The target is a NUDIX domain-containing protein from Neptunomonas concharum.

Target sequence: MLYKKRRFFVKKRLNSTKSFVVGFLFNPSLTHVVLIEKNKPLWQKGRLNGLGGLVNDGESISNAISREVFEESGVMLPPQLWSQFHKTTNKDDKIVHYFFAVSSLANKAKSNEKEKVSLVSINQLPSNCLHDIKKLIMLAMGRMDCTSI

Starting antibody Fv, with heavy (HC) and light (LC) chains each numbered sequentially: VH: EVQLQESGPSLVKPSQTLSLTCSVTGDSVTSDPWSWIRKFPGNKLEYMGYIDTSGSTYYHPSLKSRISITRDTSKNQHYLQLSSVTTEDTATYYCANMMQGYWGEGTLVTVSA VL: DIVLTQSPATLSVTPGDSVSLSCRASQSVEFNLHWYQQKSHESPRLLIKYAKTLASGIPSRFSGSGSGTDFTLSINSVETEDFGMYFCQQSIDRPFTFGGGTKLEIK

In silico complex, binder last:
Amino acid sequence: MLYKKRRFFVKKRLNSTKSFVVGFLFNPSLTHVVLIEKNKPLWQKGRLNGLGGLVNDGESISNAISREVFEESGVMLPPQLWSQFHKTTNKDDKIVHYFFAVSSLANKAKSNEKEKVSLVSINQLPSNCLHDIKKLIMLAMGRMDCTSI
Amino acid sequence: EVQLQESGPSLVKPSQTLSLTCSVTGDSVTSDPWSWIRKFPGNKLEYMGYIDTSGSTYYHPSLKSRISITRDTSKNQHYLQLSSVTTEDTATYYCANMMQGYWGEGTLVTVSA
Amino acid sequence: DIVLTQSPATLSVTPGDSVSLSCRASQSVEFNLHWYQQKSHESPRLLIKYAKTLASGIPSRFSGSGSGTDFTLSINSVETEDFGMYFCQQSIDRPFTFGGGTKLEIK
Repeated sequence: MLYKKRRFFVKKRLNSTKSFVVGFLFNPSLTHVVLIEKNKPLWQKGRLNGLGGLVNDGESISNAISREVFEESGVMLPPQLWSQFHKTTNKDDKIVHYFFAVSSLANKAKSNEKEKVSLVSINQLPSNCLHDIKKLIMLAMGRMDCTSI
Repeated sequence: EVQLQESGPSLVKPSQTLSLTCSVTGDSVTSDPWSWIRKFPGNKLEYMGYIDTSGSTYYHPSLKSRISITRDTSKNQHYLQLSSVTTEDTATYYCANMMQGYWGEGTLVTVSA
Repeated sequence: DIVLTQSPATLSVTPGDSVSLSCRASQSVEFNLHWYQQKSHESPRLLIKYAKTLASGIPSRFSGSGSGTDFTLSINSVETEDFGMYFCQQSIDRPFTFGGGTKLEIK
């Protein structure tokens, strides 16, 4: 009995891997990117990140980034406009999928009631960005050069 | 398969609150933004608003003082309330998932003395 | 609000004809334009998303084209099941808005 309960807990832990999406929406001139000032989770509070959130059960990561960007900024972009360029797995078995998109809709991004969303100059990133944001932006722009021509 | 079904009274008196329920099967009310749309006589469609996966709402500016969209995750339902109705609120009301393009069958609500 | 103007208001055709339905936006909606079909006593059905992308389960006789302000829904060889109302809808700015519709009816 106890052994089967322990097997159940191990099985449940293996099935609890969470996937997240983070998207960087650039303007067409590649001078600005849309960032959000996070209120949640607590460790991100007051910090700037790309738009994103939790991938729901049964949801593709492409649908997830399209949905999260819409919910946070009011910008509706099709899933196929988003290009994945990076993926990380942290110590808690959380997977983060990083996407970029280039669209004039970056100029229409608006804050929601909970979190401030702004179009930020890439050359003047605020000091409250998360530690990896500059690196991630540079990585995304490097991948654009590979796919642009 | 995802199915949406609107329910509520078909007749409401002026100045009362119109209350409708959307029952969702085959998906979760927390998986996507869920919307209300109405179709007036003459086939004019109006987007009323939505509730998103976090529970935050957006409302059409012309309705913002009278509209409330809520949900009950345990019943897998979301709700529309529209207060202070007039005969101009007579319409077929639809719930929808605009991200995926699913619509309910609609329910006609008549506002009449 | 962005106004979507659909033309014609009514289109009468014989099954087998090919037709085009127009949607014009009052300002650019880029590619954020979607097409819905609604038959009598049925739910609206998404046909085309983002101007050109066929929705899941929609027959290939339907296609979409255009960008910016001028959009077209095309039906190649209309079938009897295709008669009904067609609406365009924009998703570039909230509130989302719909066109006035085109009724496709049998001649």

All structures and binding effects here are computed, and only experiments could confirm them.

Problem: HC S56, in CDR-H2, hydrogen-bonds to target K114. What does HC S56->V do?

Solution: Predicted binding is weaker, and the starting design remains the incumbent. The complex cannot be modelled reliably, but valine lacks a hydroxyl, so losing the hydrogen bond may be the cause.

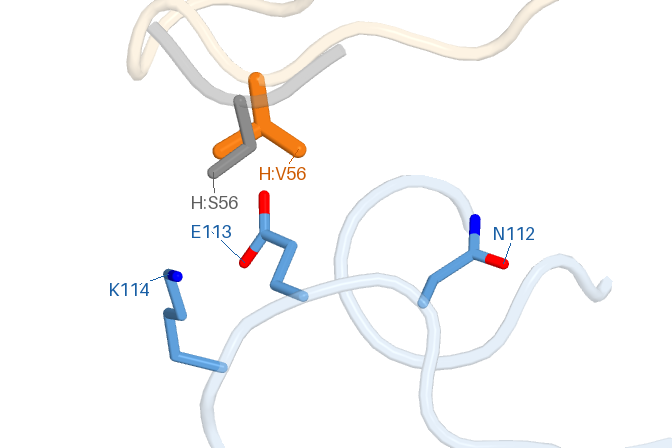
HC S56->V near target N112, E113 and K114, with the old side chain gray, the new one orange and target residues blue. Only one of the repeated predictions is pictured each time, with dashes for its possible hydrogen bonds; the text follows the consensus of the predictions, so the two can differ.

Problem: LC N32, in CDR-L1, hydrogen-bonds to the backbone of target M76. How does LC N32->L fare?

Solution: Predicted affinity rises sharply, making this design the incumbent. The leucine packs against target L105, while HC M99 loses contact with target M76 and LC Y50 with target L77. Hydrophobic packing here appears to be worth more than the hydrogen bond.

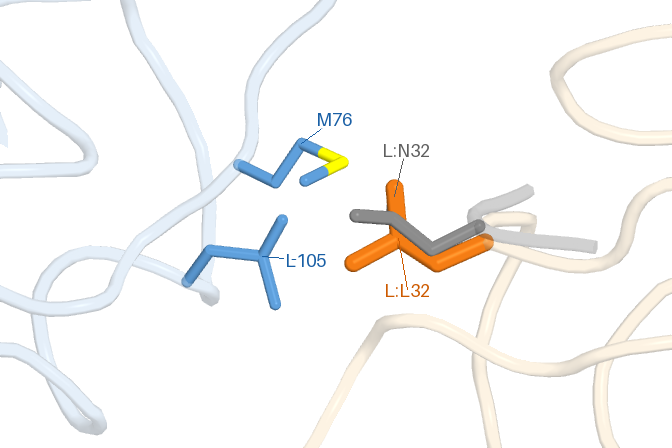
LC N32->L with target M76 and L105.

Problem: HC P33, in CDR-H1, rests against target R67, F70 and E71, and HC Q100, in CDR-H3, grazes target N63. What follows from HC P33->Y with HC Q100->Y?

Solution: The pair is strongly disfavored by the calculation and is dropped. No dependable binding mode emerges. Tyrosine may be too bulky where proline meets the target helix, though either substitution could be responsible.

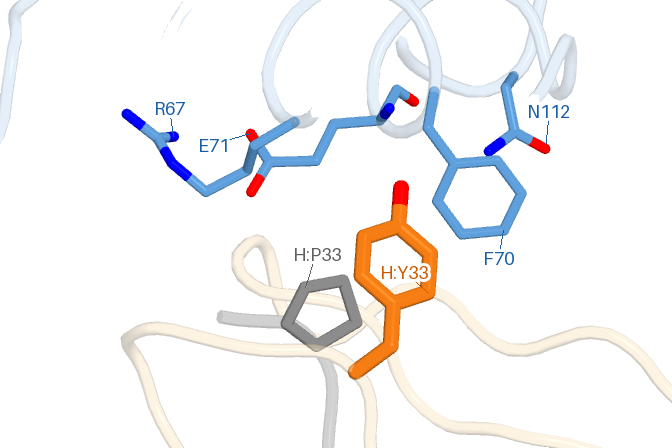
HC P33->Y with target R67, F70, E71 and N112.

Problem: LC R94, in CDR-L3, has no persistent contact with the target. Does LC R94->K matter?

Solution: Predicted binding is much weaker, so arginine stays. The variant's placement is uncertain, and the contacts do not explain so large an effect from a substitution that keeps the charge.

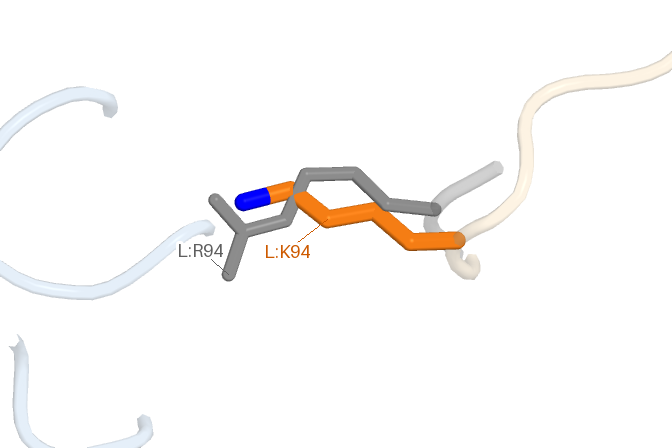
LC R94->K laid onto the incumbent's pose, with no target residue close enough to draw.

Problem: HC S54, in CDR-H2, hydrogen-bonds to target K114. What is the effect of HC S54->D?

Solution: It is predicted to impair binding severely, and the incumbent stands. There is no trustworthy model of the complex. Although aspartate could pair with a lysine, target K114 lies between E113 and E115 in the sequence, and an acidic neighborhood may repel it.

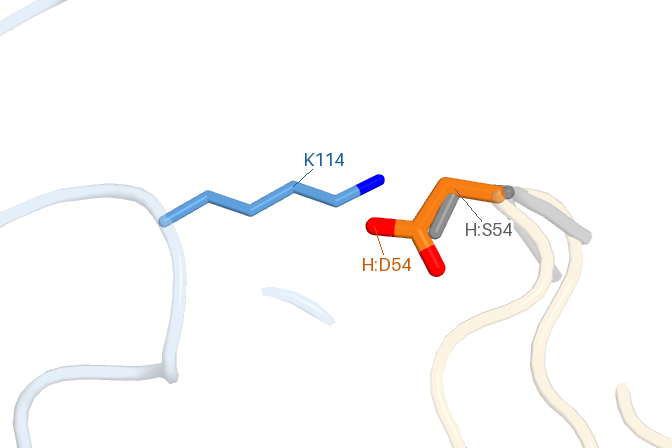
HC S54->D laid onto the incumbent's pose, with target K114.

Problem: HC D27, in CDR-H1, makes no lasting target contact. What happens with HC D27->E?

Solution: Predicted affinity is essentially unchanged, and aspartate is kept. Glutamate finds no steady partner either, which probably explains why its extra length matters so little.

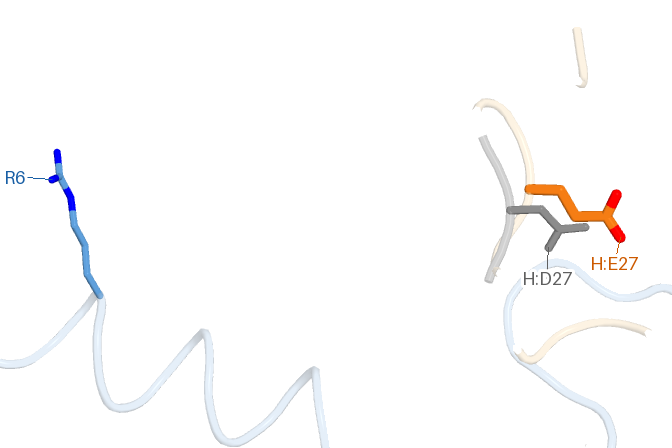
HC D27->E with target R6.

Problem: LC I92, in CDR-L3, packs against target L105 and K108. How does LC I92->W fare together with HC D27->E, at that non-contacting position?

Solution: Predicted affinity falls steeply, and neither substitution is kept. The model settles on no clear arrangement. Since HC D27->E alone is neutral, tryptophan is the likely cause, perhaps because its rings cannot fit where isoleucine meets the helix.

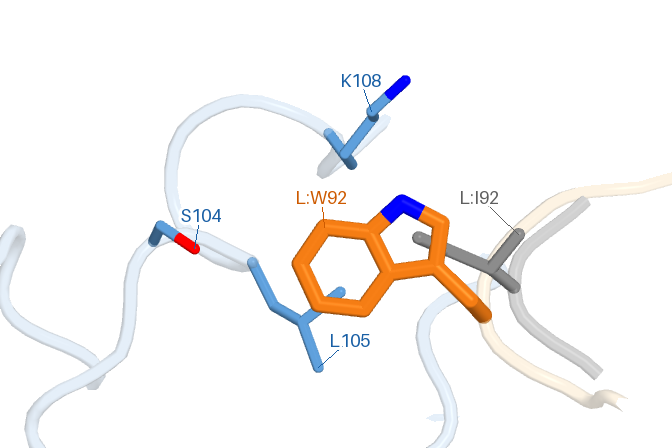
LC I92->W with target S104, L105 and K108.

Problem: LC E30, in CDR-L1, hydrogen-bonds to target S104 and lies against L105. What does LC E30->W bring?

Solution: The calculation heavily disfavors it, leaving the incumbent in place. Without a reliable structure the reason is tentative, but tryptophan removes the hydrogen-bonding carboxylate and may crowd the helix.

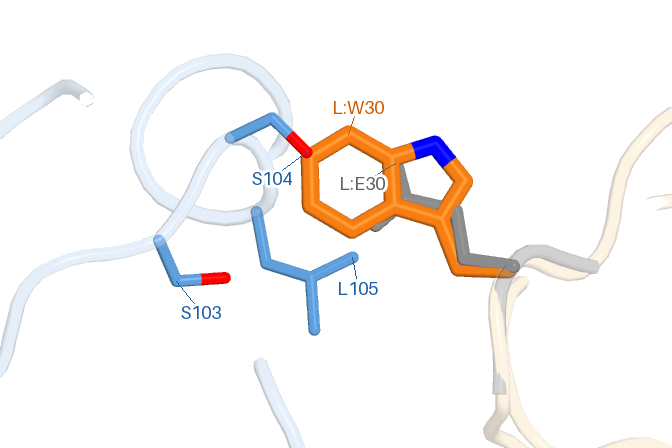
LC E30->W laid onto the incumbent's pose, with target S103, S104 and L105.

Problem: HC P33 contacts target R67, F70 and E71, while HC Q100 only brushes target N63. What comes of HC P33->I with HC Q100->M?

Solution: Predicted binding is about the same, so the incumbent is retained. Isoleucine covers the same residues as proline, and the new methionine has no steady contact. HC M98 gains packing on target F70 and M76, while HC S54 loses its bond to target K114 and HC M99 its contact with target R67. These changes may offset one another, and position 33 seems to accept a moderately sized aliphatic side chain.

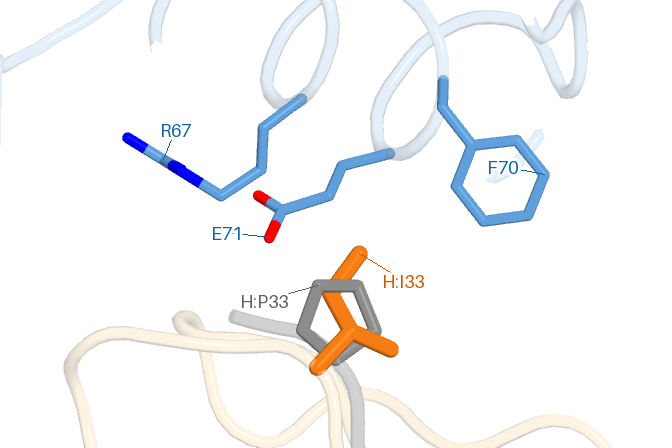
HC P33->I with target R67, F70 and E71.

Problem: HC S54 still hydrogen-bonds to target K114 in the incumbent. What does HC S54->R do?

Solution: Predicted binding is stronger, and this design becomes the incumbent. Arginine gives up the K114 bond but forms salt bridges with target E72 and E115 and a hydrogen bond to the backbone of E71. A long, positive side chain appears to suit this acidic patch, which also fits the earlier result with aspartate.

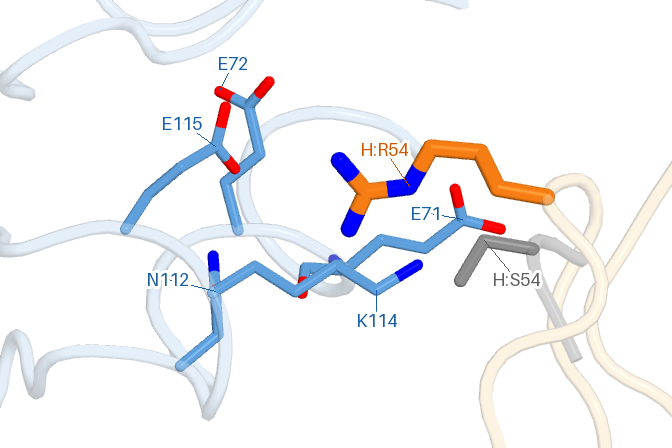
HC S54->R with target E71, E72, K114 and E115.

Problem: HC D52, in CDR-H2, presses against the like-charged target E71, and LC L33, in CDR-L1, has no steady target contact. How do HC D52->L and LC L33->I fare together?

Solution: The pair is predicted to improve binding, and both enter the incumbent. The binder shifts, with HC L52 packing on target E71 and E113. HC R54 gains a salt bridge to target E68 but also nears the positive R67, and HC S31 packs on target N56. HC P33 loses contact with target F70, and HC T53 with target R67.

Relief of the repulsion between acids is a plausible reason. LC I33 makes no steady contact but could affect loop shape, so neither substitution can be credited alone.

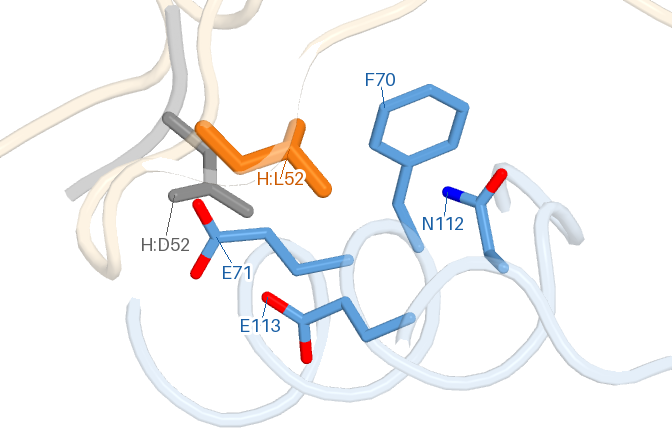
HC D52->L with target F70, E71, N112 and E113.

Problem: HC T53, in CDR-H2, packs on target E71 and hydrogen-bonds to it through both side chain and backbone. LC F96, in CDR-L3, packs on target F70. What results from HC T53->K with LC F96->Y?

Solution: Predicted affinity falls, and both are set aside. Lysine keeps the backbone bond to target E71 and adds a bond to N56, but loses threonine's other contacts and approaches the positive R67. Tyrosine only skims target F70 and G74, and HC S31 loses its hold on target N56. Either charge repulsion or looser aromatic packing could account for the decline.

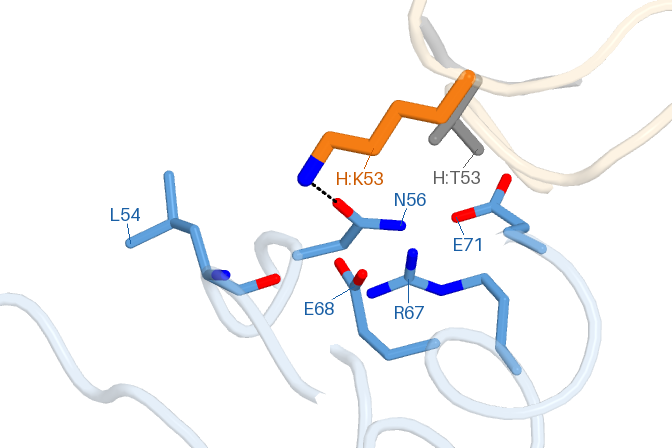
HC T53->K with target N56, R67, E68 and E71.

Problem: HC Y50, in CDR-H2, lies against target F70, and LC Y50, in CDR-L2, covers target M76, L77 and P78. What is the effect of HC Y50->G with LC Y50->R?

Solution: Predicted binding is far weaker, so both tyrosines stay. Glycine makes no steady contact, arginine retains only target P78, and HC M98 loses its packing on target F70. New contacts from HC P33 to target F70 and from LC F31 to target L81 apparently cannot compensate. Stripping aromatic rings from this hydrophobic surface is the likely cost, though each ring's share is unknown.

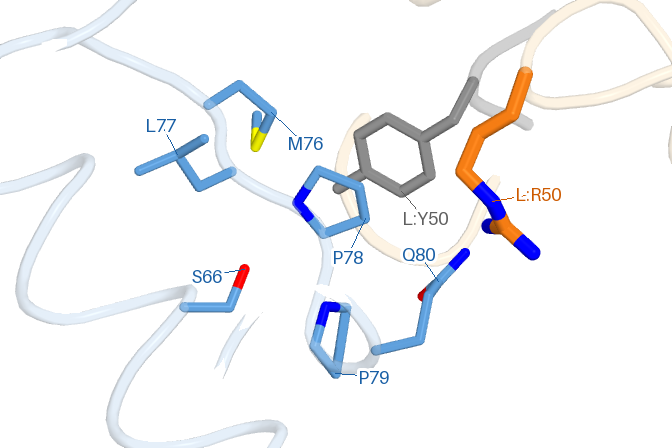
LC Y50->R with target M76, L77, P78 and P79.

Problem: HC M99, in CDR-H3, packs on target R67 and F70. What happens with HC M99->F?

Solution: The calculation has no real preference, and methionine remains. Phenylalanine keeps both contacts and also reaches target M76. Either hydrophobic side chain seems to fill the space adequately, so an added contact need not raise predicted affinity.

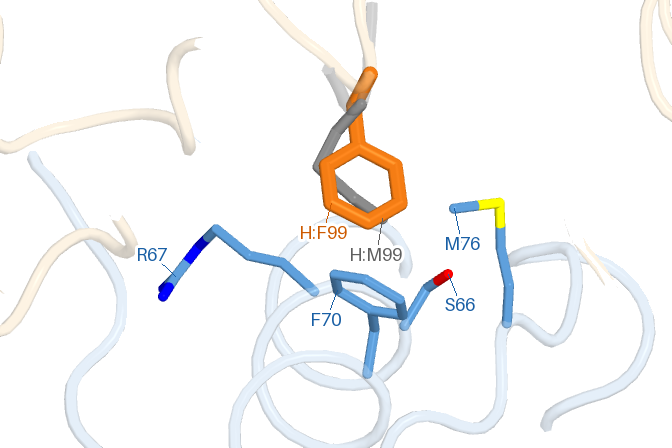
HC M99->F with target R67, F70 and M76.

Problem: HC R54 now forms salt bridges with target E68, E71, E72 and E113, while lying near R67. How does HC R54->D fare?

Solution: This substitution is disfavored by the calculation, and arginine is kept. The salt bridges vanish, aspartate sits against the like-charged target E113, and HC M98 loses contact with target F70 and M76. Together with the earlier substitutions here, this suggests that the patch prefers a positive partner.

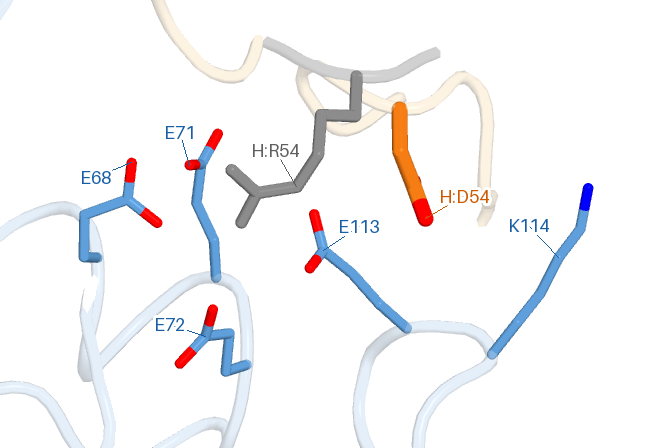
HC R54->D with target E68, E71, E72 and E113.

Problem: LC E30 hydrogen-bonds to target S104 and packs on L105. What does LC E30->D do?

Solution: Predicted binding holds level, and the incumbent is unchanged. Aspartate preserves both contacts. Considering the tryptophan result too, a compact carboxylate of either length appears to suit this spot.

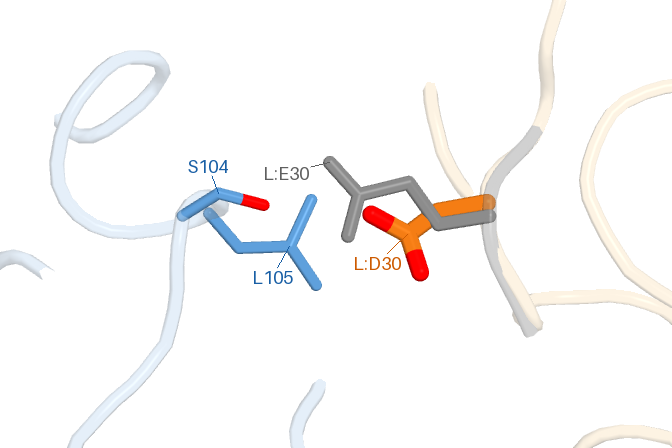
LC E30->D with target S104 and L105.

The best design overall carries HC D52->L, HC S54->R, LC N32->L and LC L33->I. Its interface is modelled with confidence, and its predicted binding is far stronger than that of the starting design.

Final sequence: VH: EVQLQESGPSLVKPSQTLSLTCSVTGDSVTSDPWSWIRKFPGNKLEYMGYILTRGSTYYHPSLKSRISITRDTSKNQHYLQLSSVTTEDTATYYCANMMQGYWGEGTLVTVSA VL: DIVLTQSPATLSVTPGDSVSLSCRASQSVEFLIHWYQQKSHESPRLLIKYAKTLASGIPSRFSGSGSGTDFTLSINSVETEDFGMYFCQQSIDRPFTFGGGTKLEIK

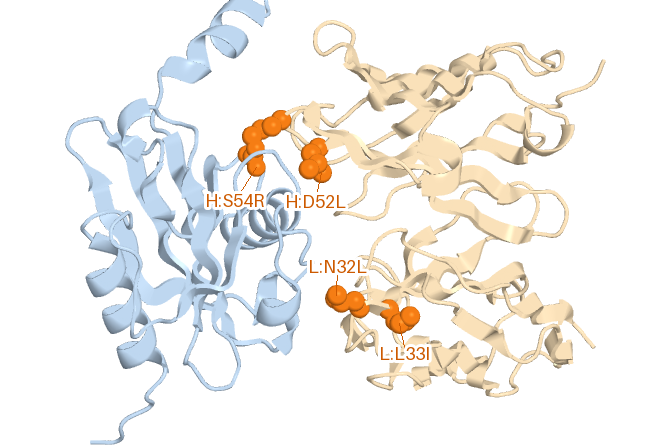
The whole final complex, with the target pale blue, the binder pale orange and side chains that differ from the start as orange spheres.

The predictions favor a binder that covers the target's hydrophobic surface and complements its acidic patch. Target F70 and the M76 to P78 loop are covered by aromatic and sulfur-containing side chains: Y50 of both chains, LC F96, HC M98 and HC M99, where phenylalanine does about as well. At target L105, the favored partners are aliphatic, LC L32 and LC I92, with a short or medium-length acid at LC 30 bonding to target S104.

Facing target E68, E71, E72 and E113, the calculation prefers arginine at HC 54. The best design flanks it with HC T53, which hydrogen-bonds to target E71, and an uncharged leucine at HC 52, tested only together with LC L33->I. The predictions also favor keeping HC S56 and LC R94, which in the final model hydrogen-bonds to target N112.

They argue against an acid at HC 54, tryptophan at LC 30 or LC 92, and replacing both Y50 rings. Tyrosine at HC 33 and lysine at HC 53 also warrant caution, though each is disfavored only as part of a pair.